# Edits to a minibinder against a Motilimonas lytic transglycosylase domain-containing protein

The starting design was a helical minibinder of 65 residues, modelled against a lytic transglycosylase domain-containing protein from Motilimonas.

Target sequence, possibly a single domain of the protein: MKRITDLMVVGCLLYCAGAHSNSLPLAYHQAAQLHNVPPLLLLAISHQESNAKLKSKRVTPWPWTINHRGKPYYFISYEDAVSACQKLHDAGDWMFDVGFNQVNWYWNGARFNYDCRAAFVPKQNLLVSAAILREARNRSSSWQEAVGRYHSPSNKIRAQNYSRSVFRHQQRIAKQWDVVP

Starting design: GMNLKEAKDAYTSIEIKVFFLEFKIFRGDGVTEEDYERLVRLYKEEARLYKELMRKLAEARRENQ

Modelled complex:
Amino acid sequence: MKRITDLMVVGCLLYCAGAHSNSLPLAYHQAAQLHNVPPLLLLAISHQESNAKLKSKRVTPWPWTINHRGKPYYFISYEDAVSACQKLHDAGDWMFDVGFNQVNWYWNGARFNYDCRAAFVPKQNLLVSAAILREARNRSSSWQEAVGRYHSPSNKIRAQNYSRSVFRHQQRIAKQWDVVP
Amino acid sequence: GMNLKEAKDAYTSIEIKVFFLEFKIFRGDGVTEEDYERLVRLYKEEARLYKELMRKLAEARRENQ
């Protein structure tokens, strides 16, 4: 009956929304599924790469982030981040990282077709990041090694330090998520 | 109606709004019943804008053949 179906649909939405209160945003699951990488690991990389300190003192990953030659810039809006990306791109100054997972423009900008607007859409950034992580995993014997290669494919010490930090983020996040009753 | 660029921009805008609200809910920071109700409304609008975008993409492909 239509009313029974409506109640079941509403019940499913409320149940999913309730489960959603402590579950990753859907884009993490979608990017992870497409590239067969762990979704929680993608989120941990976001925490490592784009954590910003807000005025409230809360530290959280921020999608409108550019790191240009080692200096981080946090933009309030999508359009501001896109504009900054476009200026760097047009100037030929491509050594910068973009978005939630800080994808490098010089090495990986082609994965966005050099479209700054795509780079700061959270799902698009995560899809590109997941593809890069998958490729790193294919060259590795473990996820720990893969995460290191994601950041620094040629410097073993930097790769190991980065991987350790990412897995600390993952452990912290997993504790938060798993302990919700 | 909307042209292809406007349809792309509208869809990008709704994707961003959905993501930010999902992330707020994930963090559990000041989450209310209104946040969940808004998320349902945003999902419905996202579906509508997706259909419009797909229609405009199909129109553009026919015009370029």
């Amino acid at each position: 009956m239509k009313r029974i179906t409506d109640l079941m649909v509403v019940g499913c939405l409320l149940y999913c929304a309730g489960a959603h209160s402590n579950s990753l945003p859907l884009a993490y699951h979608q990017a992870a599924q497409l590239h067969n990488v762990p979704p929680l690991l993608l989120l941990a990389i976001s925490h490592q790469e784009s954590n910003a300190k807000l005025k409230s003192k809360r530290v959280t990953p921020w999608p409108w982030t550019i790191n240009h030659r080692g200096k981080p810039y946090y933009f309030i809006s999508y359009e501001d981040a896109v504009s900054a990306c476009q200026k760097l791109h047009d100037a030929g100054d491509w050594m910068f990282d973009v978005g939630f997972n800080q994808v490098n423009w010089y090495w990986n900008g082609a994965r966005f077709n050099y479209d700054c607007r795509a780079a700061f859409v959270p799902k698009q950034n995560l899809l590109v990041s997941a593809a890069i992580l998958r490729e790193a995993r294919n060259r590795s014997s473990s996820w720990q090694e893969a995460v290191g290669r994601y950041h620094s494919p040629s410097n073993k010490i930097r790769a190991q330090n980065y991987s350790r930090s990412v897995f600390r983020h993952q452990q912290r996040i997993a504790k938060q998520w798993d302990v919700v009753p | 109606g909307m042209n292809l660029k406007e349809a792309k921009d509208a869809y990008t805008s709704i994707e961003i709004k959905v993501f930010f609200l999902e992330f707020k809910i994930f963090r559990g920071d000041g989450v209310t019943e209104e946040d969940y109700e808004r998320l349902v409304r945003l999902y419905k609008e996202e579906a509508r804008l997706y259909k419009e975008l797909m229609r405009k993409l199909a129109e553009a492909r026919r015009e370029n053949q």

The binder laid its first helix across the target. Its Phe19, Phe23 and Phe26 gathered around target Pro25, on a largely nonpolar surface that included Tyr28, Leu43 and Phe100. Binder Phe20 met target Trp62, Pro63 and Trp64, while binder Thr12 and Ile16 lay against target Tyr78. Salt bridges flanked this face, from binder Asp9 to target Arg117 and from binder Asp29 to target Arg58.

All structures and outcomes here were computed, and none was measured in an assay. Each mutant was made from, and compared with, the best design so far, called the baseline.

(1) When edited by E22L, the binder was predicted to bind the target far less strongly. Glu22, on the first helix, had rested against target Pro25 and Leu26 and hydrogen-bonded to the backbone of the latter. The mutant could not be placed reliably. Leucine has no polar tip, which suggested that nonpolar contact alone was insufficient here.

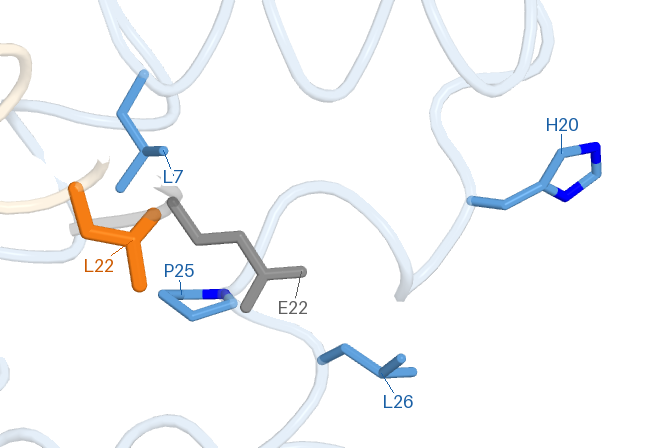
E22L near target Pro25 and Leu26, with the old side chain in gray, the new one in orange and target residues in blue. These views use one predicted model apiece and draw its polar contacts as dashes; the text follows the consensus of the predictions, so the two can differ.

(2) Predicted affinity after F26Q was greatly reduced. Near the end of the first helix, Phe26 had covered the target loop from Asn22 to Pro25 and reached target Leu43. No dependable pose emerged with glutamine, whose flexible, polar side chain was probably a poor substitute for a broad ring.

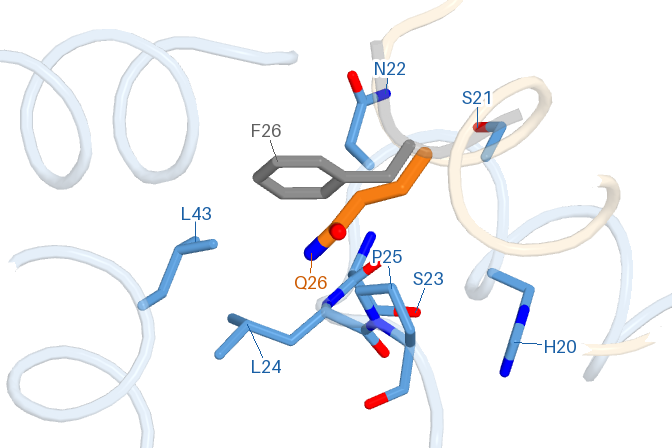
F26Q laid onto the baseline pose, with target Asn22 to Pro25 and Leu43.

(3) Following Y36W, the binder was expected to bind much more weakly. Tyr36, on the second helix, had made no lasting contact with the target, yet the mutant's placement became uncertain. The contacts did not explain the loss.

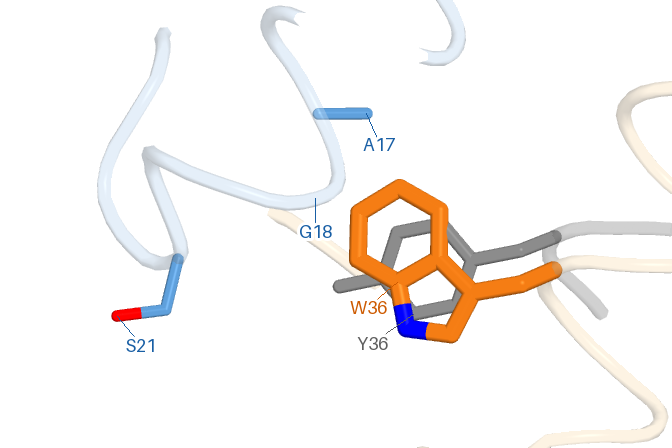
Y36W with target Ala17, Gly18 and Ser21.

(4) With I16W, F26L and D29W together, the binder was predicted to bind far less strongly. Binder Ile16 had touched target Trp64 and Tyr78, Phe26 had covered the target's Pro25 loop, and Asp29, between the helices, had paired with target Arg58. The mutant had no well-defined pose. Added bulk, the missing ring or the missing charge could each have contributed.

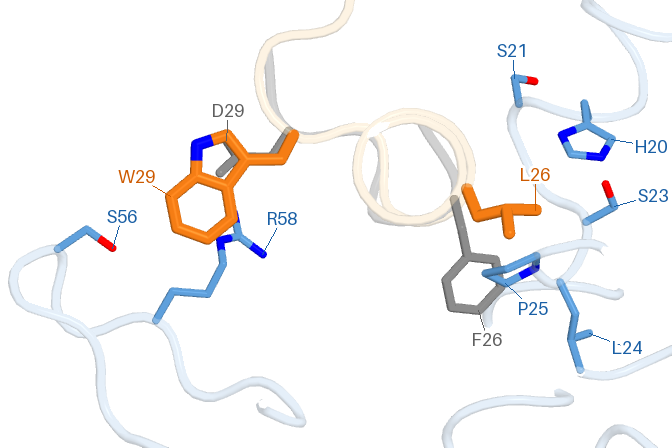
F26L and D29W laid onto the baseline pose, with target Leu24, Pro25 and Arg58.

(5) Computed affinity after R27P was reduced. Arg27, at the end of the first helix, had only grazed target Thr60, whereas proline lay against target Trp177 in a shifted pose. Binder Phe23 gained target Tyr28, Phe100 and Trp177, but binder Phe19, Phe26 and Asp29 lost their packing with target Pro25, Leu43 and Arg58, respectively. Proline may have distorted the end of the helix, at a cost the new contacts did not repay.

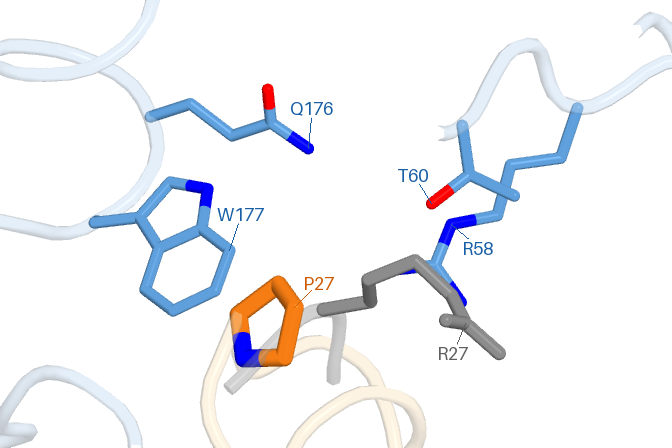
R27P with target Arg58, Thr60 and Trp177.

(6) Following I25Q, modelled binding was about as strong as before. Ile25, on the first helix, had no regular partner on the target, and glutamine merely brushed target Asn22. The edit was not kept.

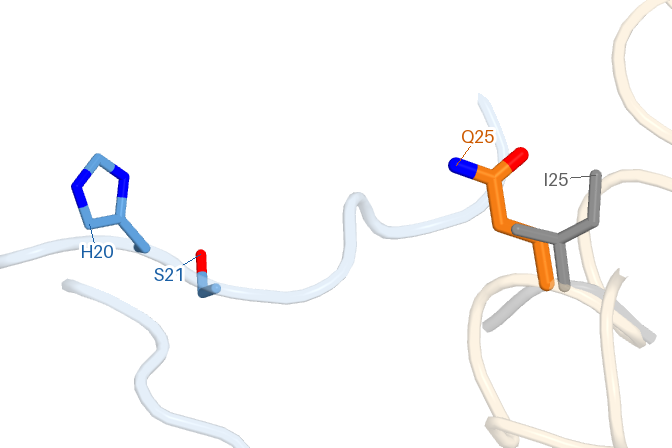
I25Q with target His20 and Ser21.

(7) Edited by I25T, the binder was predicted to bind about as strongly as the baseline. Neither isoleucine nor threonine engaged the target steadily. Tolerance of both polar replacements suggested that this position contributed little to the interface, and isoleucine stayed.

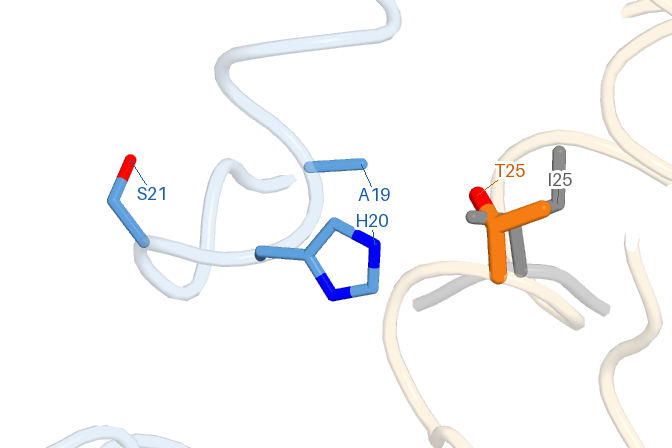
I25T with target Ala19, His20 and Ser21.

(8) Expected affinity after F20Y fell sharply. Binder Phe20 had sat against target Trp62, Pro63 and Trp64, and the mutant found no convincing position. Tyrosine adds only a hydroxyl, so this site may have lacked either the room or a hydrogen-bonding partner for a polar tip on a rigid ring.

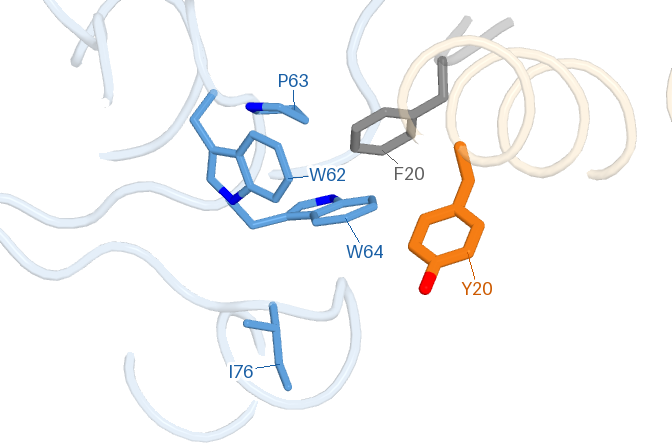
F20Y with target Trp62, Pro63, Trp64 and Ile76.

(9) Following Y36F, predicted binding was much weaker. Although binder Tyr36 had no steady partner on the target, removing its hydroxyl left the pose unresolved. As with tryptophan, the contacts offered no explanation, though a role for tyrosine in the binder's own fold was possible.

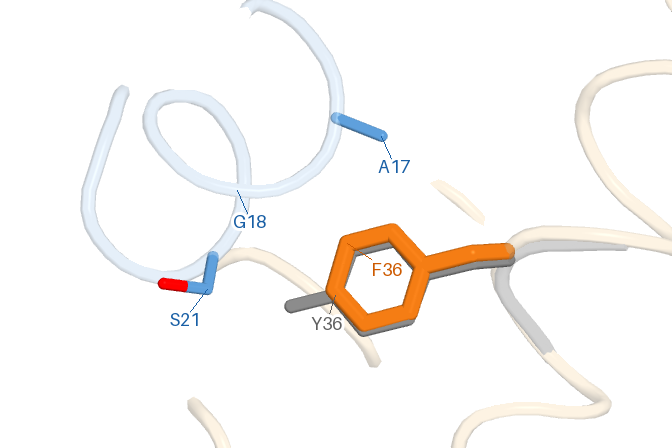
Y36F laid onto the baseline pose, with target Ala17, Gly18 and Ser21.

(10) With F26L alone, the binder was expected to bind far less strongly. The ring had spanned target Asn22 to Pro25 and Leu43, and the mutant could not be positioned with confidence. Taken with the glutamine result, this suggested that the site needed the reach or flat face of an aromatic ring, beyond simple hydrophobicity.

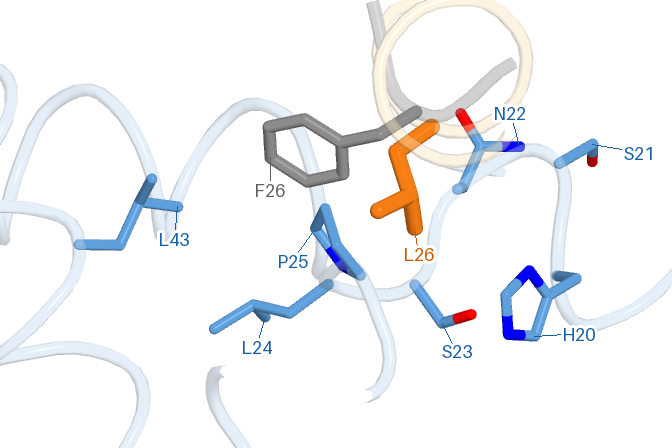
F26L laid onto the baseline pose, with target Asn22 to Pro25 and Leu43.

(11) Predicted affinity after F26Y was improved. Tyrosine kept the contacts with target Ser23, Pro25 and Leu43, gave up Asn22 and Leu24, reached Trp177 and hydrogen-bonded to His47. Binder Phe23 also gained target Phe100. The ring was preserved and the hydroxyl found a partner, which plausibly explained the contrast with F20Y. This mutant became the baseline.

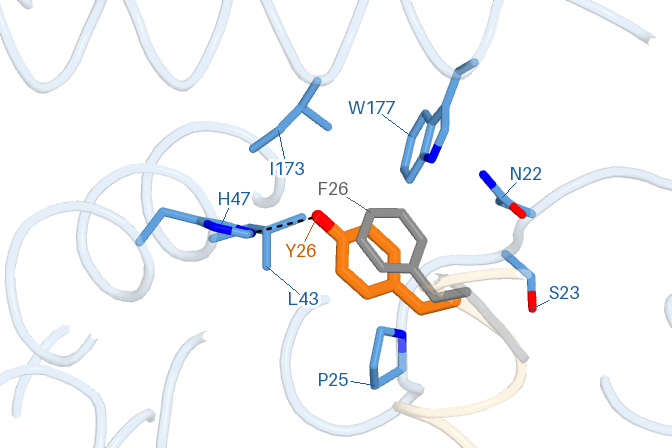
F26Y with target Pro25, Leu43, His47 and Trp177.

(12) Following E15I, V40Q and Y50P, the binder was computed to bind more weakly. Ile15 lay against target Val121, as glutamate had. On the second helix, position 40 remained without a steady target contact, and position 50 lost a faint touch on target Met1. Proline might have disrupted that helix, but no edit was tested alone.

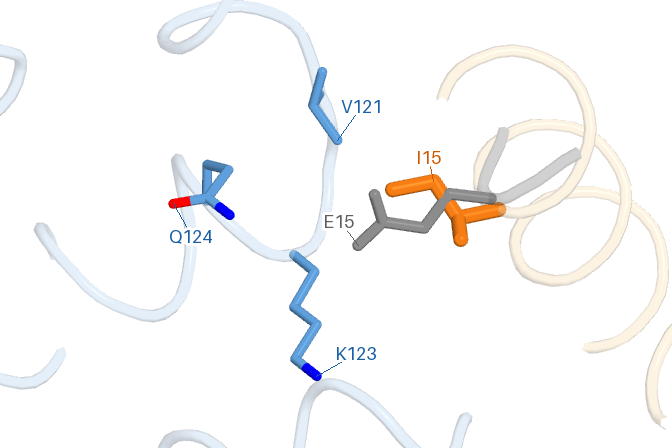
E15I with target Val121, Lys123 and Gln124.

(13) When edited by E22P, the binder was predicted to bind far less strongly. Binder Glu22 had rested on target Pro25 and Leu26, which proline scarcely reached. The pose moved: binder Arg27 gained a backbone hydrogen bond to target Arg58 and packing on Thr60, but binder Phe19 and Phe23 both left target Pro25, and Phe19 also left target Leu126. Like leucine, proline removed an apparently useful glutamate, and it may also have bent the helix.

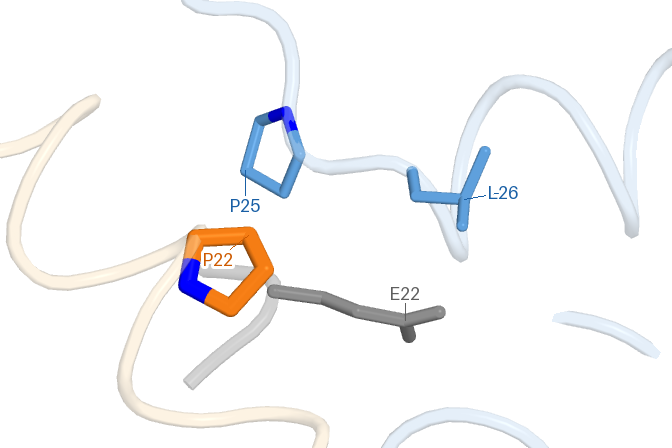
E22P with target Pro25 and Leu26.

(14) Modelled affinity after Y43F was essentially unchanged. Tyr43, on the second helix, had made glancing contact with target Leu26, and phenylalanine made none that persisted. The hydroxyl seemed dispensable, and the edit was not carried forward.

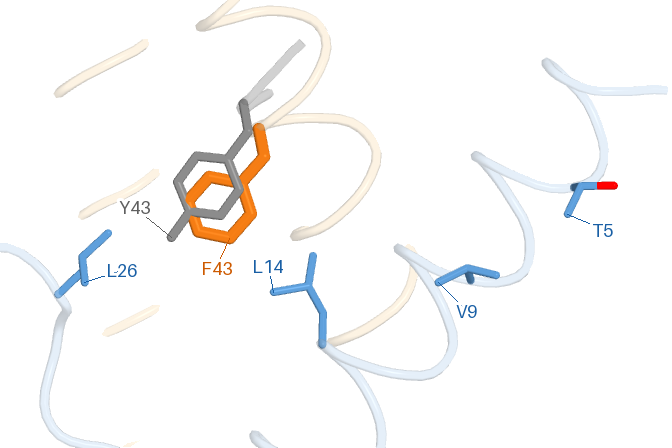
Y43F with target Val9, Leu14 and Leu26.

(15) Following E15W, I16M and F19W, the binder was expected to bind much more weakly. Binder Glu15 had met target Val121, and binder Ile16 had met target Trp64 and Tyr78. Binder Phe19 had nestled among target Pro25, Ala27, Tyr28, Phe100, Pro122 and Leu126. No reliable pose remained. Tryptophan may have overfilled that pocket, although its effect could not be separated from those of the other edits.

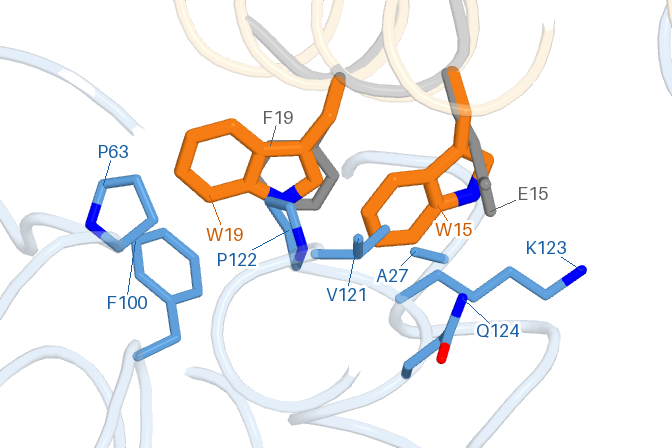
F19W and E15W laid onto the baseline pose, with target Ala27, Phe100, Val121 and Pro122.

(16) Edited by R27Q, the binder was predicted to bind more strongly. Binder Arg27 had only skimmed target Arg58 and Thr60, whereas glutamine hydrogen-bonded to Thr60. A neutral amide probably suited this strand better than a positive charge beside target Arg58, and unlike proline it is readily accommodated in a helix. The new baseline carried F26Y and R27Q.

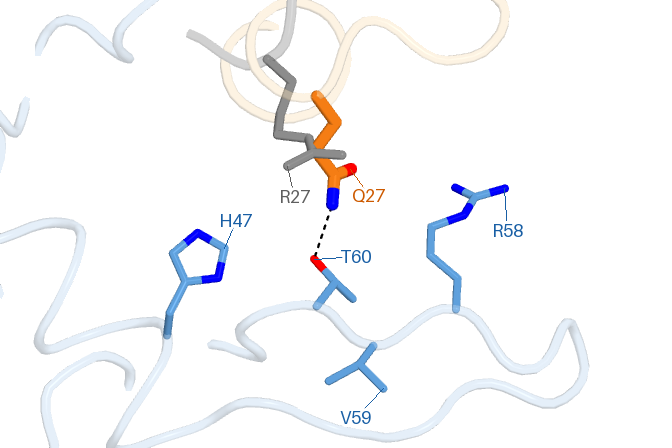
R27Q with target His47, Arg58 and Thr60.

(17) Computed affinity after Y43I was about the same. In this baseline, binder Tyr43 had lightly touched target Leu13, and isoleucine had no consistent partner. The ring thus appeared as dispensable as its hydroxyl, and the baseline was retained.

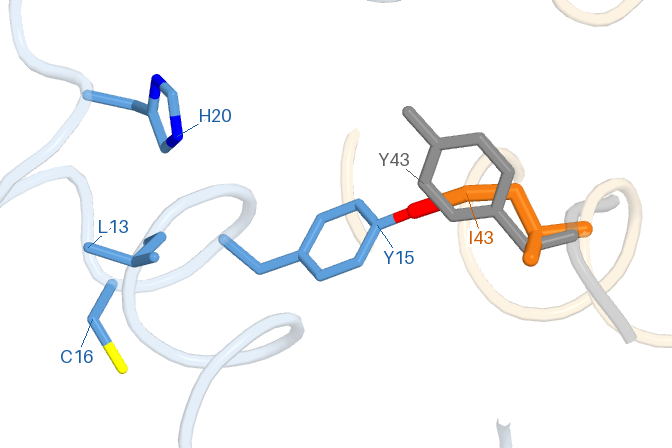
Y43I with target Leu13, Tyr15 and Cys16.

(18) Following F20M, Y26F and D35S, the binder was predicted to bind more strongly. Binder Met20 kept target Pro63 but lost Trp62 and Trp64. The restored Phe26 gave up the hydrogen bond to target His47, kept Pro25, Leu43 and Trp177, and added Ser23 and Leu24. Position 35, on the second helix, had no steady target contact before or after. The contacts did not clearly explain the gain, and no single edit could be credited. All three were kept.

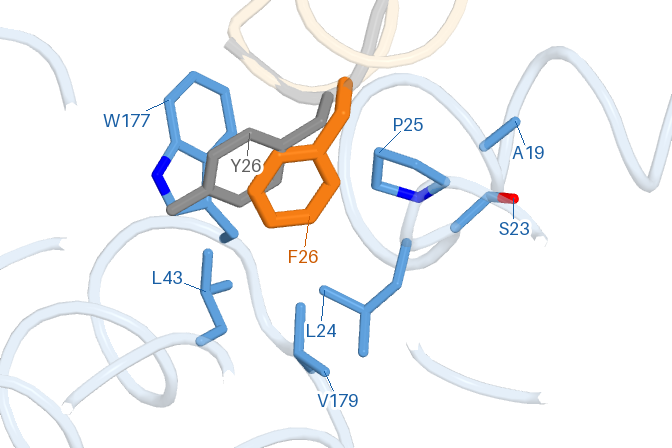
Y26F with target Ser23, Leu24, Pro25, Leu43 and Trp177.

The last mutant was the best design overall, with a confidently modelled interface and far stronger predicted binding than the starting design. It differed from the start by F20M, R27Q and D35S, position 26 having returned to phenylalanine.

Final design: GMNLKEAKDAYTSIEIKVFMLEFKIFQGDGVTEESYERLVRLYKEEARLYKELMRKLAEARRENQ

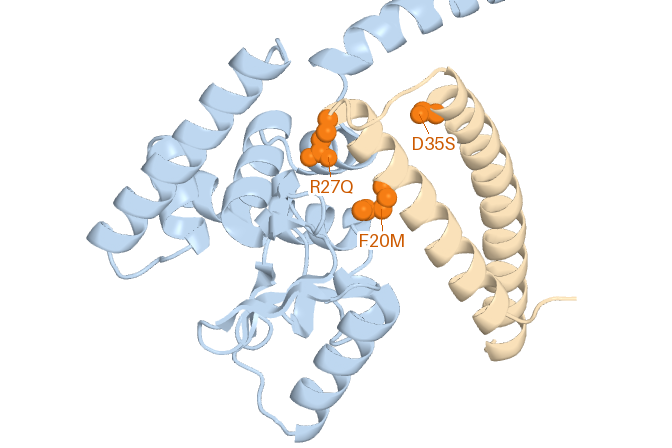
The final complex, with the target in pale blue, the binder in pale orange and side chains that differ from the start as orange spheres.

Overall, the predictions favored a helix presenting aromatic rings around target Pro25. Binder Phe19 and Phe23 formed the centre of this face and both reached target Phe100, though neither was edited alone. Binder position 26 needed phenylalanine or tyrosine against target Leu43 and its surroundings. Position 20 suited a nonpolar side chain over target Pro63, either phenylalanine or, alongside other edits, methionine.

Around this core, the predictions favored glutamate at binder position 22, beside the backbone of target Leu26, and glutamine at position 27, bonded to target Thr60. Binder Thr12 and Ile16 remained against target Tyr78, and binder Asp9 kept its salt bridge to target Arg117, but their individual worth was untested. Binder Tyr36, which lay against target His20 in the final complex, was best left alone, whereas positions 25 and 43 tolerated the changes tried.

The edits to avoid, on these predictions, were proline at binder position 22 or 27, leucine at 22, a nonaromatic residue at 26, tyrosine at 20, and even closely related rings at 36. Combinations that put tryptophans on the binding face or proline in the second helix were also disfavored, although the responsible edits were not all isolated.